The target is a helix-turn-helix domain-containing protein from Halobacillus.

Target sequence, whose residues appear below without a prefix: MEKDYDVKVRKAVGRKIKQLREEKGISQEEFAYLVGIDRTYISFIERGRRAPRLPMLYRIANVLEVPASSLVVEVKETPDNNR

Starting antibody Fv, with its heavy (H:) and light (L:) chains each numbered sequentially: VH: DVQLQESGPSLVKPSQTLSLTCSVTGDFFEGNRWSWIRKFPGNRLEYMGYVFYDGLLGYNPSLKSRISITRDTSKNQYYLDLNSVTTEDTATYYCANNQGQYWGQGTLVTVSA VL: DIVLTQSPATLSVTPGNSVSLSCRASQSISKYLHWYQQKSHESPRLLIKYASTLLSGIPSRFSGSGSGTDFTLSINSVETEDFGMYFCQQDKSEPYTFGGGTKLEIK

The predicted pose of the binder on its target:
């Protein structure tokens, strides 16, 4: 059974990577070429179905020209739906 | 600098399991799609399935009840098992990587009584 | 499943002439269409990825075009080493599929 936190982390990181890639105006296939991996794996990462390991995260950050730390987005806050 | 080579039996009897190994020389990189593809007599190609370094799998639904793809990252190998074979499974089997940029030489497997 | 229909099944050409090979998808695959060449007793060789991107080391007489459902592989001034089978392949949607192939043969 997949934990809600793990899903939130993967989706948050994936959305950030997708956002930065699109802001640079590059396609998934060009991005995959620059990172050195399969395009379909990039698609899995951006959709939050896979989390990159740290070395992969650093390669992604380098291609996006951002610090790797900027890809480690906050996920700990939960909205208060009863207040 | 990546090389792939298929190995396994060239003859398998009907109802048995076809088992093949793909040996990879060079880096077995995270994020790369390691595939099995077969070519039937008459030049028809079928994408059978894939595995990633982290174990992510995808199988062709036409084979899903019979196919298993696994890997051993310590040996730089990945494997194909196809259960309950028939003569219709006679084909040349290829392993491939990097969206089909690297291919093994292929191995002909004949299913015959 | 996305069906890729290649036409013609066989194309006879005199070396030096130019040809175009067709691949039609049963639904849009954007540009996620790849072209392979396979000669007798050899493994498939990737020529073009993403409809139009020529792989390094592939002669410039090969080119690809199209998006969505209709794709074309063009060979300007066919050479004798170009004869063989040509396949298109999509990886937009699982299961990934190949076309039935076009045999390019000497006229």
């Amino acid at each position: 059974m997949e934990k809600d936190y793990d899903v939130k982390v993967r989706k948050a990181v994936g959305r950030k990577i997708k956002q930065l890639r699109e802001e640079k105006g590059i396609s998934q296939e060009e991005f995959a070429y620059l990172v050195g991996i399969d395009r379909t794996y990039i698609s899995f990462i951006e959709r939050g179905r896979r989390a990159p390991r740290l070395p992969m995260l650093y390669r992604i950050a380098n291609v996006l020209e951002v610090p790797a730390s900027s890809l480690v987005v906050e996920v700990k806050e939960t909205p208060d739906n009863n207040r | 600098d990546v090389q792939l080579q298929e190995s396994g039996p060239s003859l398998v009897k009907p109802s048995q399991t076809l088992s093949l190994t793909c040996s990879v020389t060079g880096d077995f990189f995270e994020g790369n799609r390691w595939s099995w593809i077969r070519k039937f007599p008459g030049n028809r190609l079928e994408y059978m399935g894939y595995v990633f370094y982290d174990g992510l799998l995808g199988y062709n639904p036409s084979l899903k009840s019979r196919i298993s793809i696994t890997r051993d990252t310590s040996k730089n190998q990945y494997y194909l098992d196809l259960n309950s074979v028939t003569t219709e499974d006679t084909a040349t089997y290829y392993c491939a990587n990097n969206q089909g940029q690297y291919w093994g030489q292929g191995t002909l497997v004949t299913v015959s009584a | 499943d996305i069906v890729l229909t290649q036409s013609p099944a066989t194309l006879s050409v005199t070396p030096g002439n130019s040809v175009s090979l067709s691949c039609r998808a049963s639904q849009s695959i954007s540009k996620y269409l790849h072209w392979y060449q396979q000669k007798s007793h050899e493994s498939p060789r990737l020529l073009i990825k993403y409809a139009s991107t020529l792989l390094s080391g592939i002669p410039s007489r090969f080119s690809g075009s199209g998006s969505g459902t209709d794709f074309t592989l063009s060979i300007n001034s066919v050479e004798t080493e170009d004869f063989g089978m040509y396949f298109c392949q999509q990886d937009k949607s699982e299961p990934y599929t190949f076309g039935g192939g076009t045999k390019l043969e000497i006229k």

All structures and binding changes here are computed, not measured, and reflect how a model judges each variant's interface.

What does K to L at position L:92 do to the binder's affinity for the target?

Prediction: Nothing meaningful; affinity holds steady. In CDR-L3, L:K92 only grazes the target's R39, and leucine does the same. Removing a positive charge near an arginine is apparently not enough to matter, so the parent, our best design so far, stays unchanged.

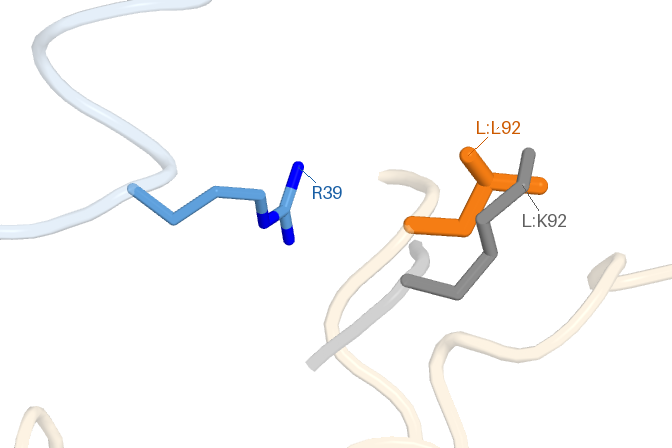
K to L at L:92 near R39, with the old side chain in gray, the new one in orange and the target in blue. Throughout, dashed lines are the polar contacts of just the one model drawn; the description keeps to bonds found in a majority of the models.

Which direction does affinity move with F to I at position H:52?

Prediction: Downward. H:F52, in CDR-H2, rests against Y41 and F44, two aromatic residues on a target helix. With isoleucine, the model finds no reliable binding pose. A branched aliphatic side chain probably cannot replace the flat face of a ring here, and the parent keeps its phenylalanine.

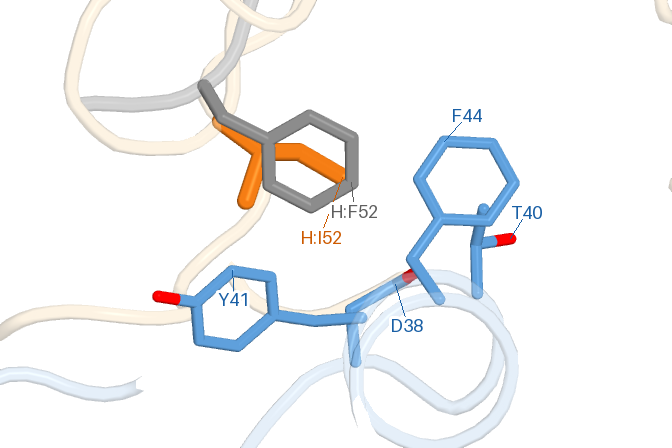
F to I at H:52, with the target's D38, T40, Y41 and F44.

Can F to W at position H:52 be regarded as beneficial for engaging the target?

Prediction: No, it is inconsequential. Tryptophan keeps Y41, leaves F44 and reaches D38 and T40. Around it, H:D54 and H:L56 lose contact with Y41, while H:E30 gains it and H:Q99 settles against D38. The site seems to accept another aromatic ring, but the rearrangement is an even trade and is not kept.

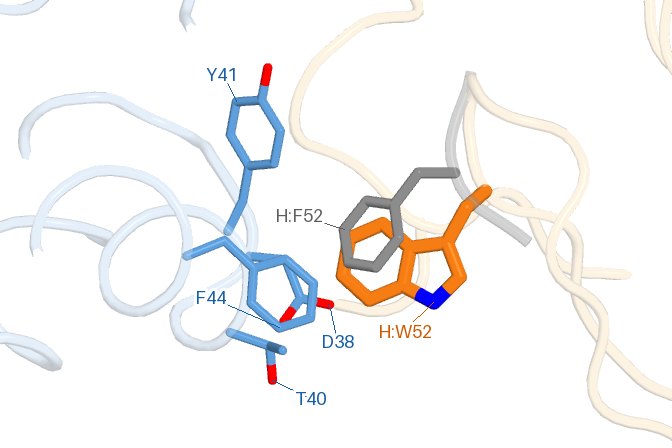
F to W at H:52, alongside the target's D38, T40, Y41 and F44.

What does Y to S at position L:50 do to affinity?

Prediction: It raises it. The CDR-L2 tyrosine lies against E29 and R39, whereas serine touches only E29. L:K31 loses its salt bridge to E29, but H:E30 now packs against Y41 and hydrogen-bonds to it. Shedding the bulky ring may let the heavy chain seat better. This variant becomes the parent.

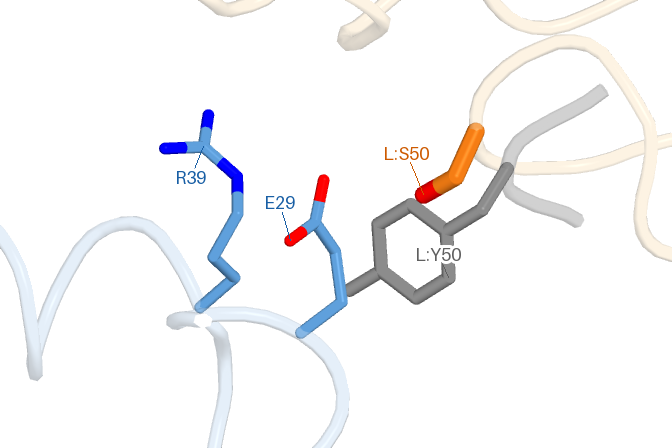
Y to S at L:50, with the target's E29 and R39.

Which way does affinity move with E to Q at position L:94?

Prediction: Downward. L:E94, in CDR-L3, forms a salt bridge with R49 on a target loop. Glutamine, similar in shape but uncharged, makes no lasting contact, and the H:E30 hydrogen bond and H:D54 packing with Y41 also disappear. The charge seems to be what counts, so glutamate stays.

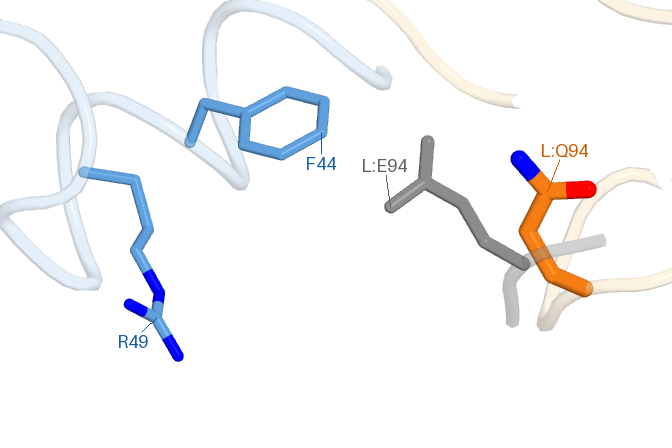
E to Q at L:94, with the target's F44 and R49.

Is G to S at position H:31 beneficial for binding?

Prediction: No, it is detrimental. H:G31, in CDR-H1, makes a backbone-to-backbone hydrogen bond with D38, and the serine variant has no dependable pose. Such a close approach may leave no room for a side chain, or may need a backbone shape that favors glycine. The mutation is dropped.

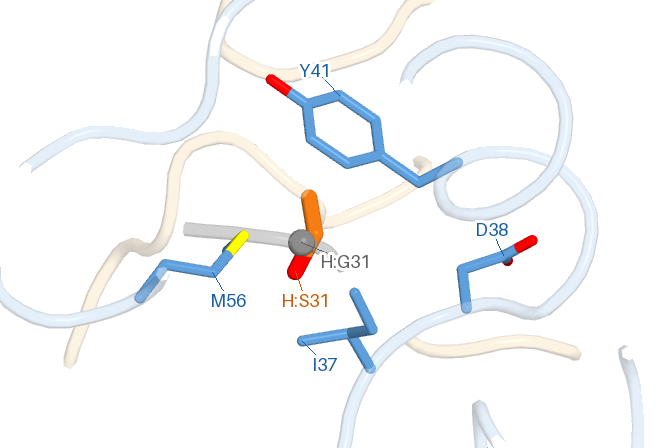
G to S at H:31, among the target's I37, D38, Y41 and M56.

What do L to G at position H:56 and Q to T at position H:99 together do to affinity?

Prediction: They raise it. The CDR-H2 leucine sits against Y41, F44 and R50, while glycine merely brushes R50. In CDR-H3, threonine keeps glutamine's faint touch on D38 but not on R39. H:D54 also stops packing against Y41. These losses do not explain the gain, and neither mutation can be credited alone. Both enter the parent.

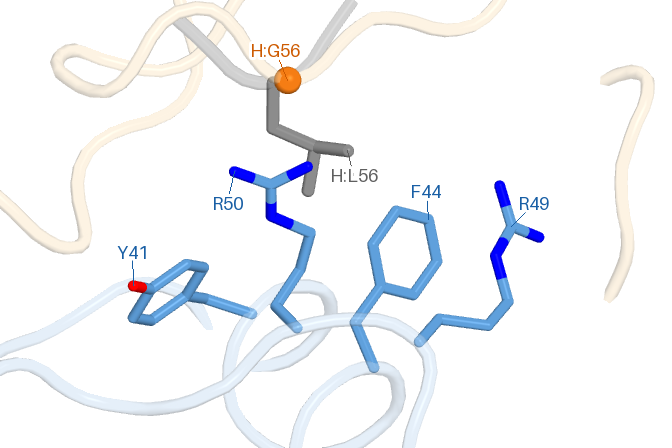
L to G at H:56, with the target's Y41, F44, R49 and R50.

In which direction does D to N at position L:91 take affinity?

Prediction: Downward. L:D91, in CDR-L3, holds R39 through a backbone hydrogen bond and a salt bridge, and also packs against T40. Asparagine retains only the backbone bond. Since the two side chains are nearly the same size, the lost charge is the likely cause, and aspartate remains.

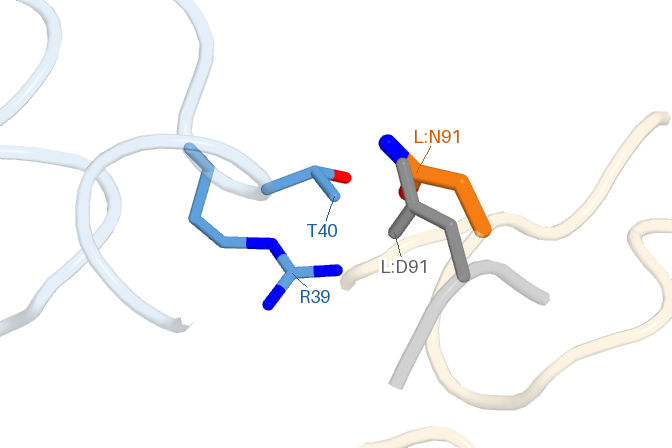
D to N at L:91, with the target's R39 and T40.

Can E to M at position H:30 be considered beneficial?

Prediction: No, it is detrimental. This CDR-H1 glutamate packs against Y41, R53 and M56, hydrogen-bonds to Y41 and the R53 backbone, and forms a salt bridge with R53. Methionine keeps only M56. Although H:D54 regains its packing with Y41, hydrophobic contact seems a poor substitute for that polar network, and the parent stands.

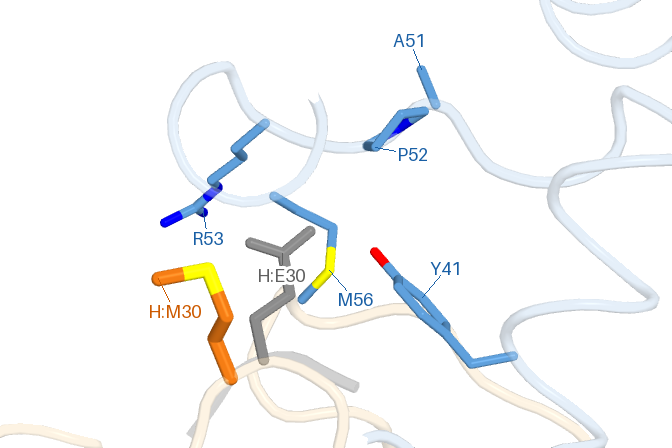
E to M at H:30, with the target's Y41, A51, P52, R53 and M56.

What does K to D at position L:92 do to affinity?

Prediction: It raises it. Like lysine, aspartate only skims R39, so direct contacts do not explain the change. Neutral leucine made no difference here, which suggests that the benefit comes from adding a negative charge near the arginine, an attraction that can act at a distance. The mutation is carried forward.

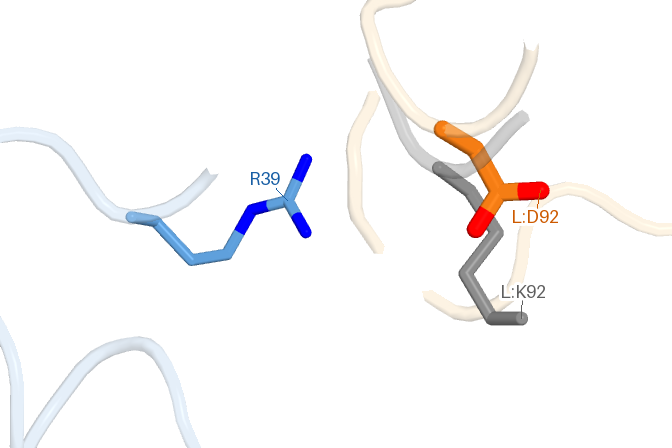
K to D at L:92, beside the target's R39.

Where does affinity go with K to N at position L:49?

Prediction: Nowhere; it stays put. The framework residue L:K49 lies against E29 and forms a salt bridge with it, while asparagine hardly reaches it. This charge pair seems dispensable, perhaps because water competes well for both partners. The parent keeps lysine.

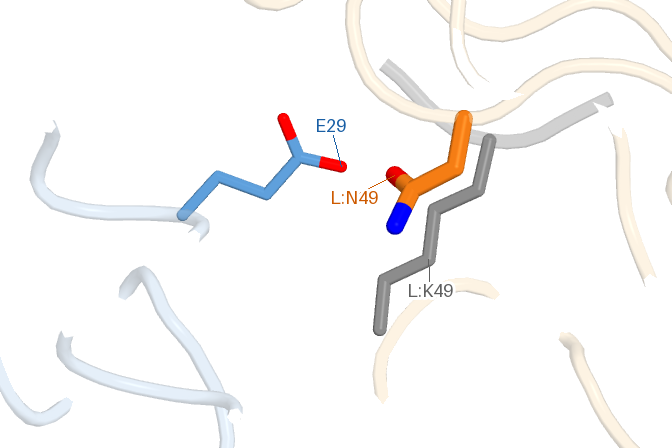
K to N at L:49, beside the target's E29.

Does E to W at position H:30 benefit engagement of the target?

Prediction: No, it is detrimental. Tryptophan lies against P55 and M56 but gives up all of glutamate's interactions with Y41 and R53. Elsewhere, H:D54 gains packing with Y41 and L:S50 loses it with E29. As with methionine, extra hydrophobic surface apparently cannot replace the carboxylate, so this step is discarded.

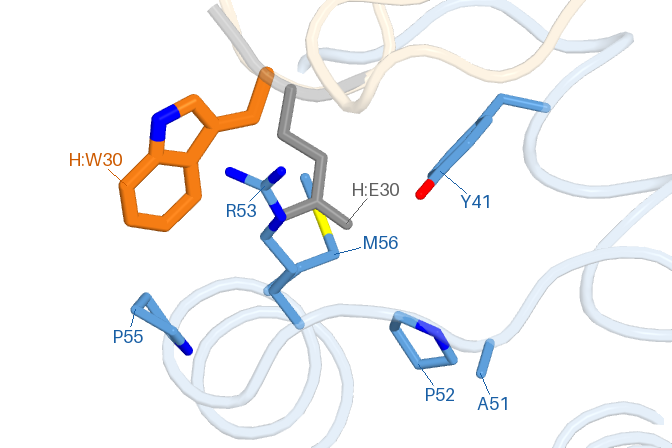
E to W at H:30, with the target's Y41, A51, P52, R53, P55 and M56.

What does K to Q at position L:31 do to affinity?

Prediction: Nothing meaningful. In the current parent, this CDR-L1 lysine makes only glancing contact with S27 and E29, and glutamine has no consistent partner. There seems to be little to lose here, and the parent is unchanged.

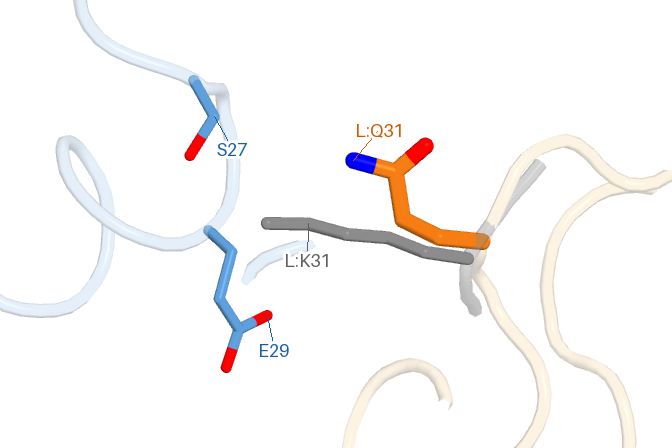
K to Q at L:31, near the target's S27 and E29.

Which direction does affinity move with Y to F at position H:50?

Prediction: Upward. Either ring packs against F44 from CDR-H2. Without the hydroxyl, though, the neighbors gain contacts: H:F52 with T40, H:D54 with Y41 and L:E94 with F44. Removing a polar group beside this aromatic patch plausibly allows a snugger fit, and the mutation joins the parent.

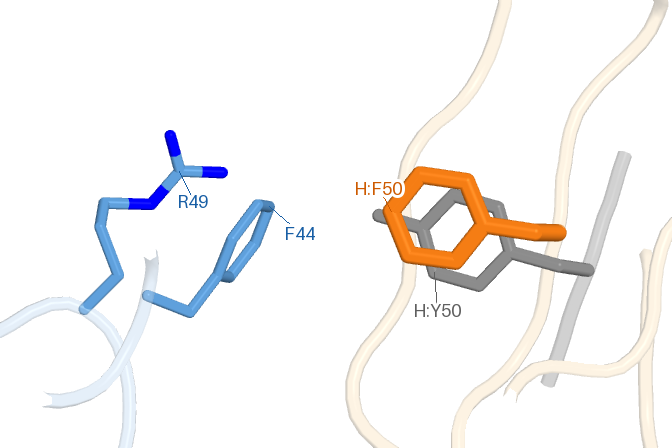
Y to F at H:50, with the target's F44 and R49.

Can G to Q at position H:56 be regarded as beneficial?

Prediction: No, it is strongly detrimental. Where glycine just brushes R50, glutamine packs against it and hydrogen-bonds to both R50 and Y41. Meanwhile H:F52 loses T40. The new bonds look attractive, but making room for the side chain may disturb CDR-H2. Glycine stays.

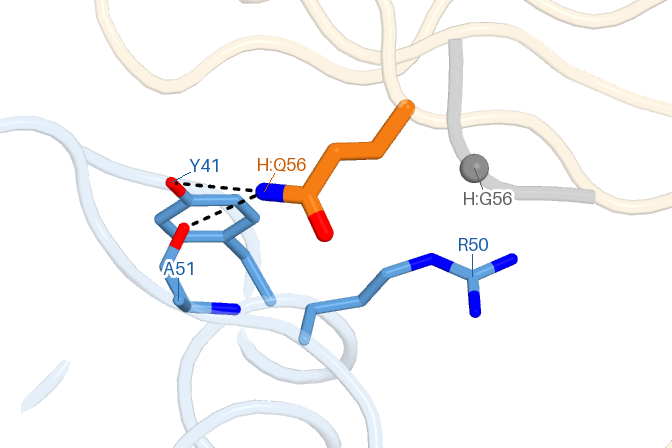
G to Q at H:56, with the target's Y41, R50 and A51.

What does G to D at position H:56 do to affinity?

Prediction: It lowers it. Aspartate packs against R50 and forms salt bridges with R49 and R50, and H:L57 gains a backbone hydrogen bond to R49. Only the packing of H:D54 against Y41 is lost, so the contacts hardly explain the drop. Taken with glutamine and the earlier leucine, this suggests that the loop prefers glycine's small size or flexibility. The parent is retained.

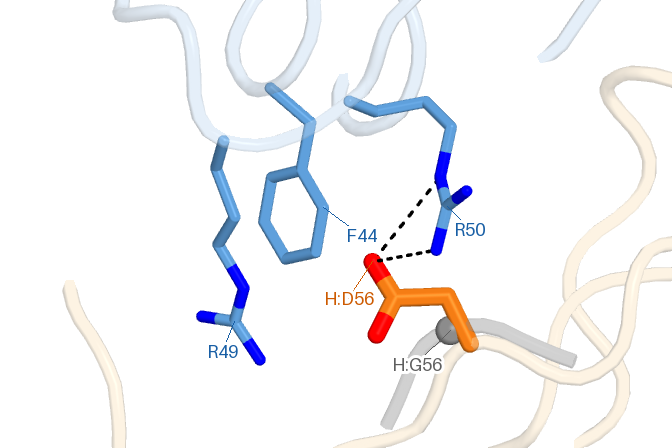
G to D at H:56, with the target's F44, R49 and R50.

Which way does affinity move with D to A at position L:91?

Prediction: Sharply downward. Alanine preserves aspartate's backbone bond to R39 but loses the salt bridge and the T40 packing. H:F50 moves against T40, and L:Y96 swaps packing for a hydrogen bond there. Both replacements at L:91 point to a need for the charge, and alanine may suffer further by leaving a gap. It is not kept.

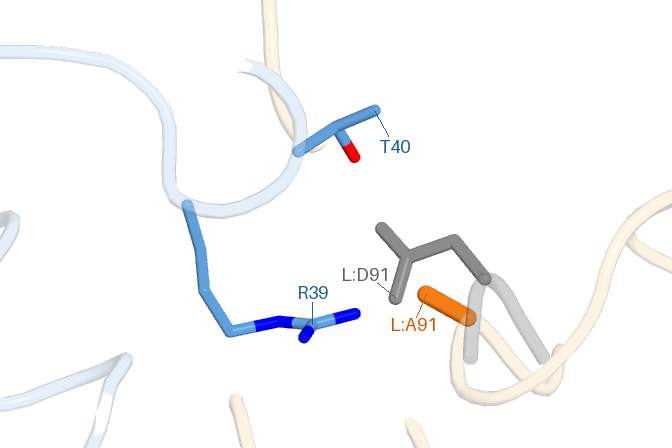
D to A at L:91, with the target's R39 and T40.

Are R to H at position H:33 and Y to W at position H:53 beneficial as a pair?

Prediction: No, they are detrimental. H:R33, in CDR-H1, packs against D38 and T40, with a salt bridge to the former and a hydrogen bond to the latter. Histidine manages a hydrogen bond to D38 and packing against T40. In CDR-H2, tryptophan trades tyrosine's slight touch on R53 for packing against Y41 and M56. H:E30 gains a salt bridge to R59 and H:F50 reaches T40, but L:D91 and L:Y96 stop packing against T40. The lost D38 salt bridge is a plausible culprit, though this step cannot separate the mutations. Neither is adopted.

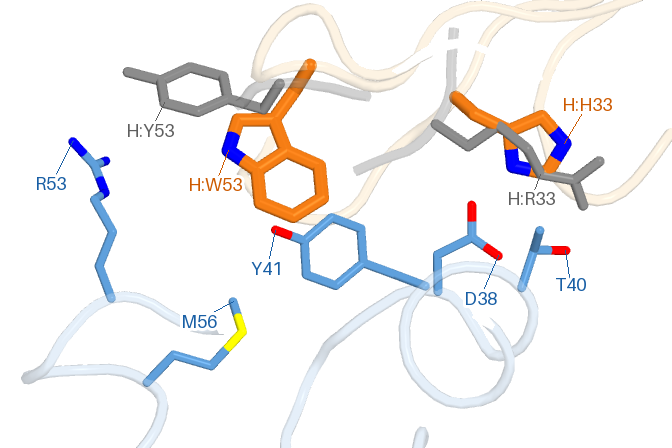
R to H at H:33 and Y to W at H:53, with the target's D38, T40, Y41, R53 and M56.

The best design overall carries Y to F at H:50, L to G at H:56, Q to T at H:99, Y to S at L:50 and K to D at L:92. It is predicted to bind far better than the starting antibody, with moderate confidence in the modelled interface.

Final sequence: VH: DVQLQESGPSLVKPSQTLSLTCSVTGDFFEGNRWSWIRKFPGNRLEYMGFVFYDGGLGYNPSLKSRISITRDTSKNQYYLDLNSVTTEDTATYYCANNTGQYWGQGTLVTVSA VL: DIVLTQSPATLSVTPGNSVSLSCRASQSISKYLHWYQQKSHESPRLLIKSASTLLSGIPSRFSGSGSGTDFTLSINSVETEDFGMYFCQQDDSEPYTFGGGTKLEIK

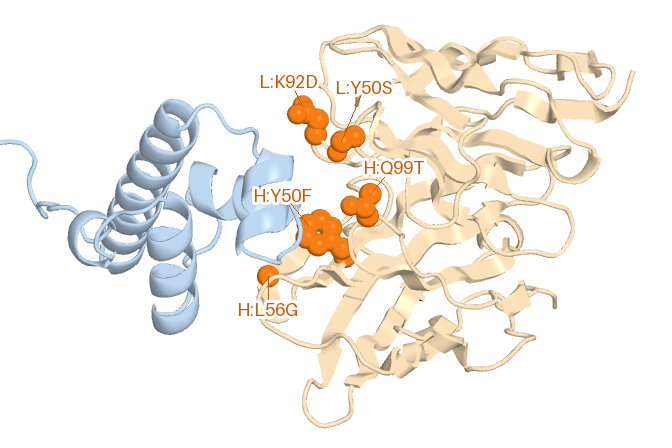
The final complex, with the target in pale blue, the binder in pale orange and the side chains that differ from the start as orange spheres.

So what does this target want? The predictions favor acidic side chains facing its arginines: L:D91 at R39 with L:D92 nearby, L:E94 at R49, and H:E30 beside R53 and Y41. The patch formed by Y41 and F44 suits aromatic rings at H:50 and H:52, with phenylalanine preferred over tyrosine at H:50. D38 is best met by the backbone of H:G31 and, less certainly, by the positive charge of H:R33. Near E29, a small serine is favored at L:50, while the lysines at L:31 and L:49 each appear to matter little.

The predictions argue against neutralizing those acidic anchors, replacing the H:52 ring with an aliphatic group, or giving H:31 or H:56 a side chain, even one that offers new hydrogen bonds or salt bridges. They favor well-placed charges and aromatic rings, with enough room around them for the loops to settle.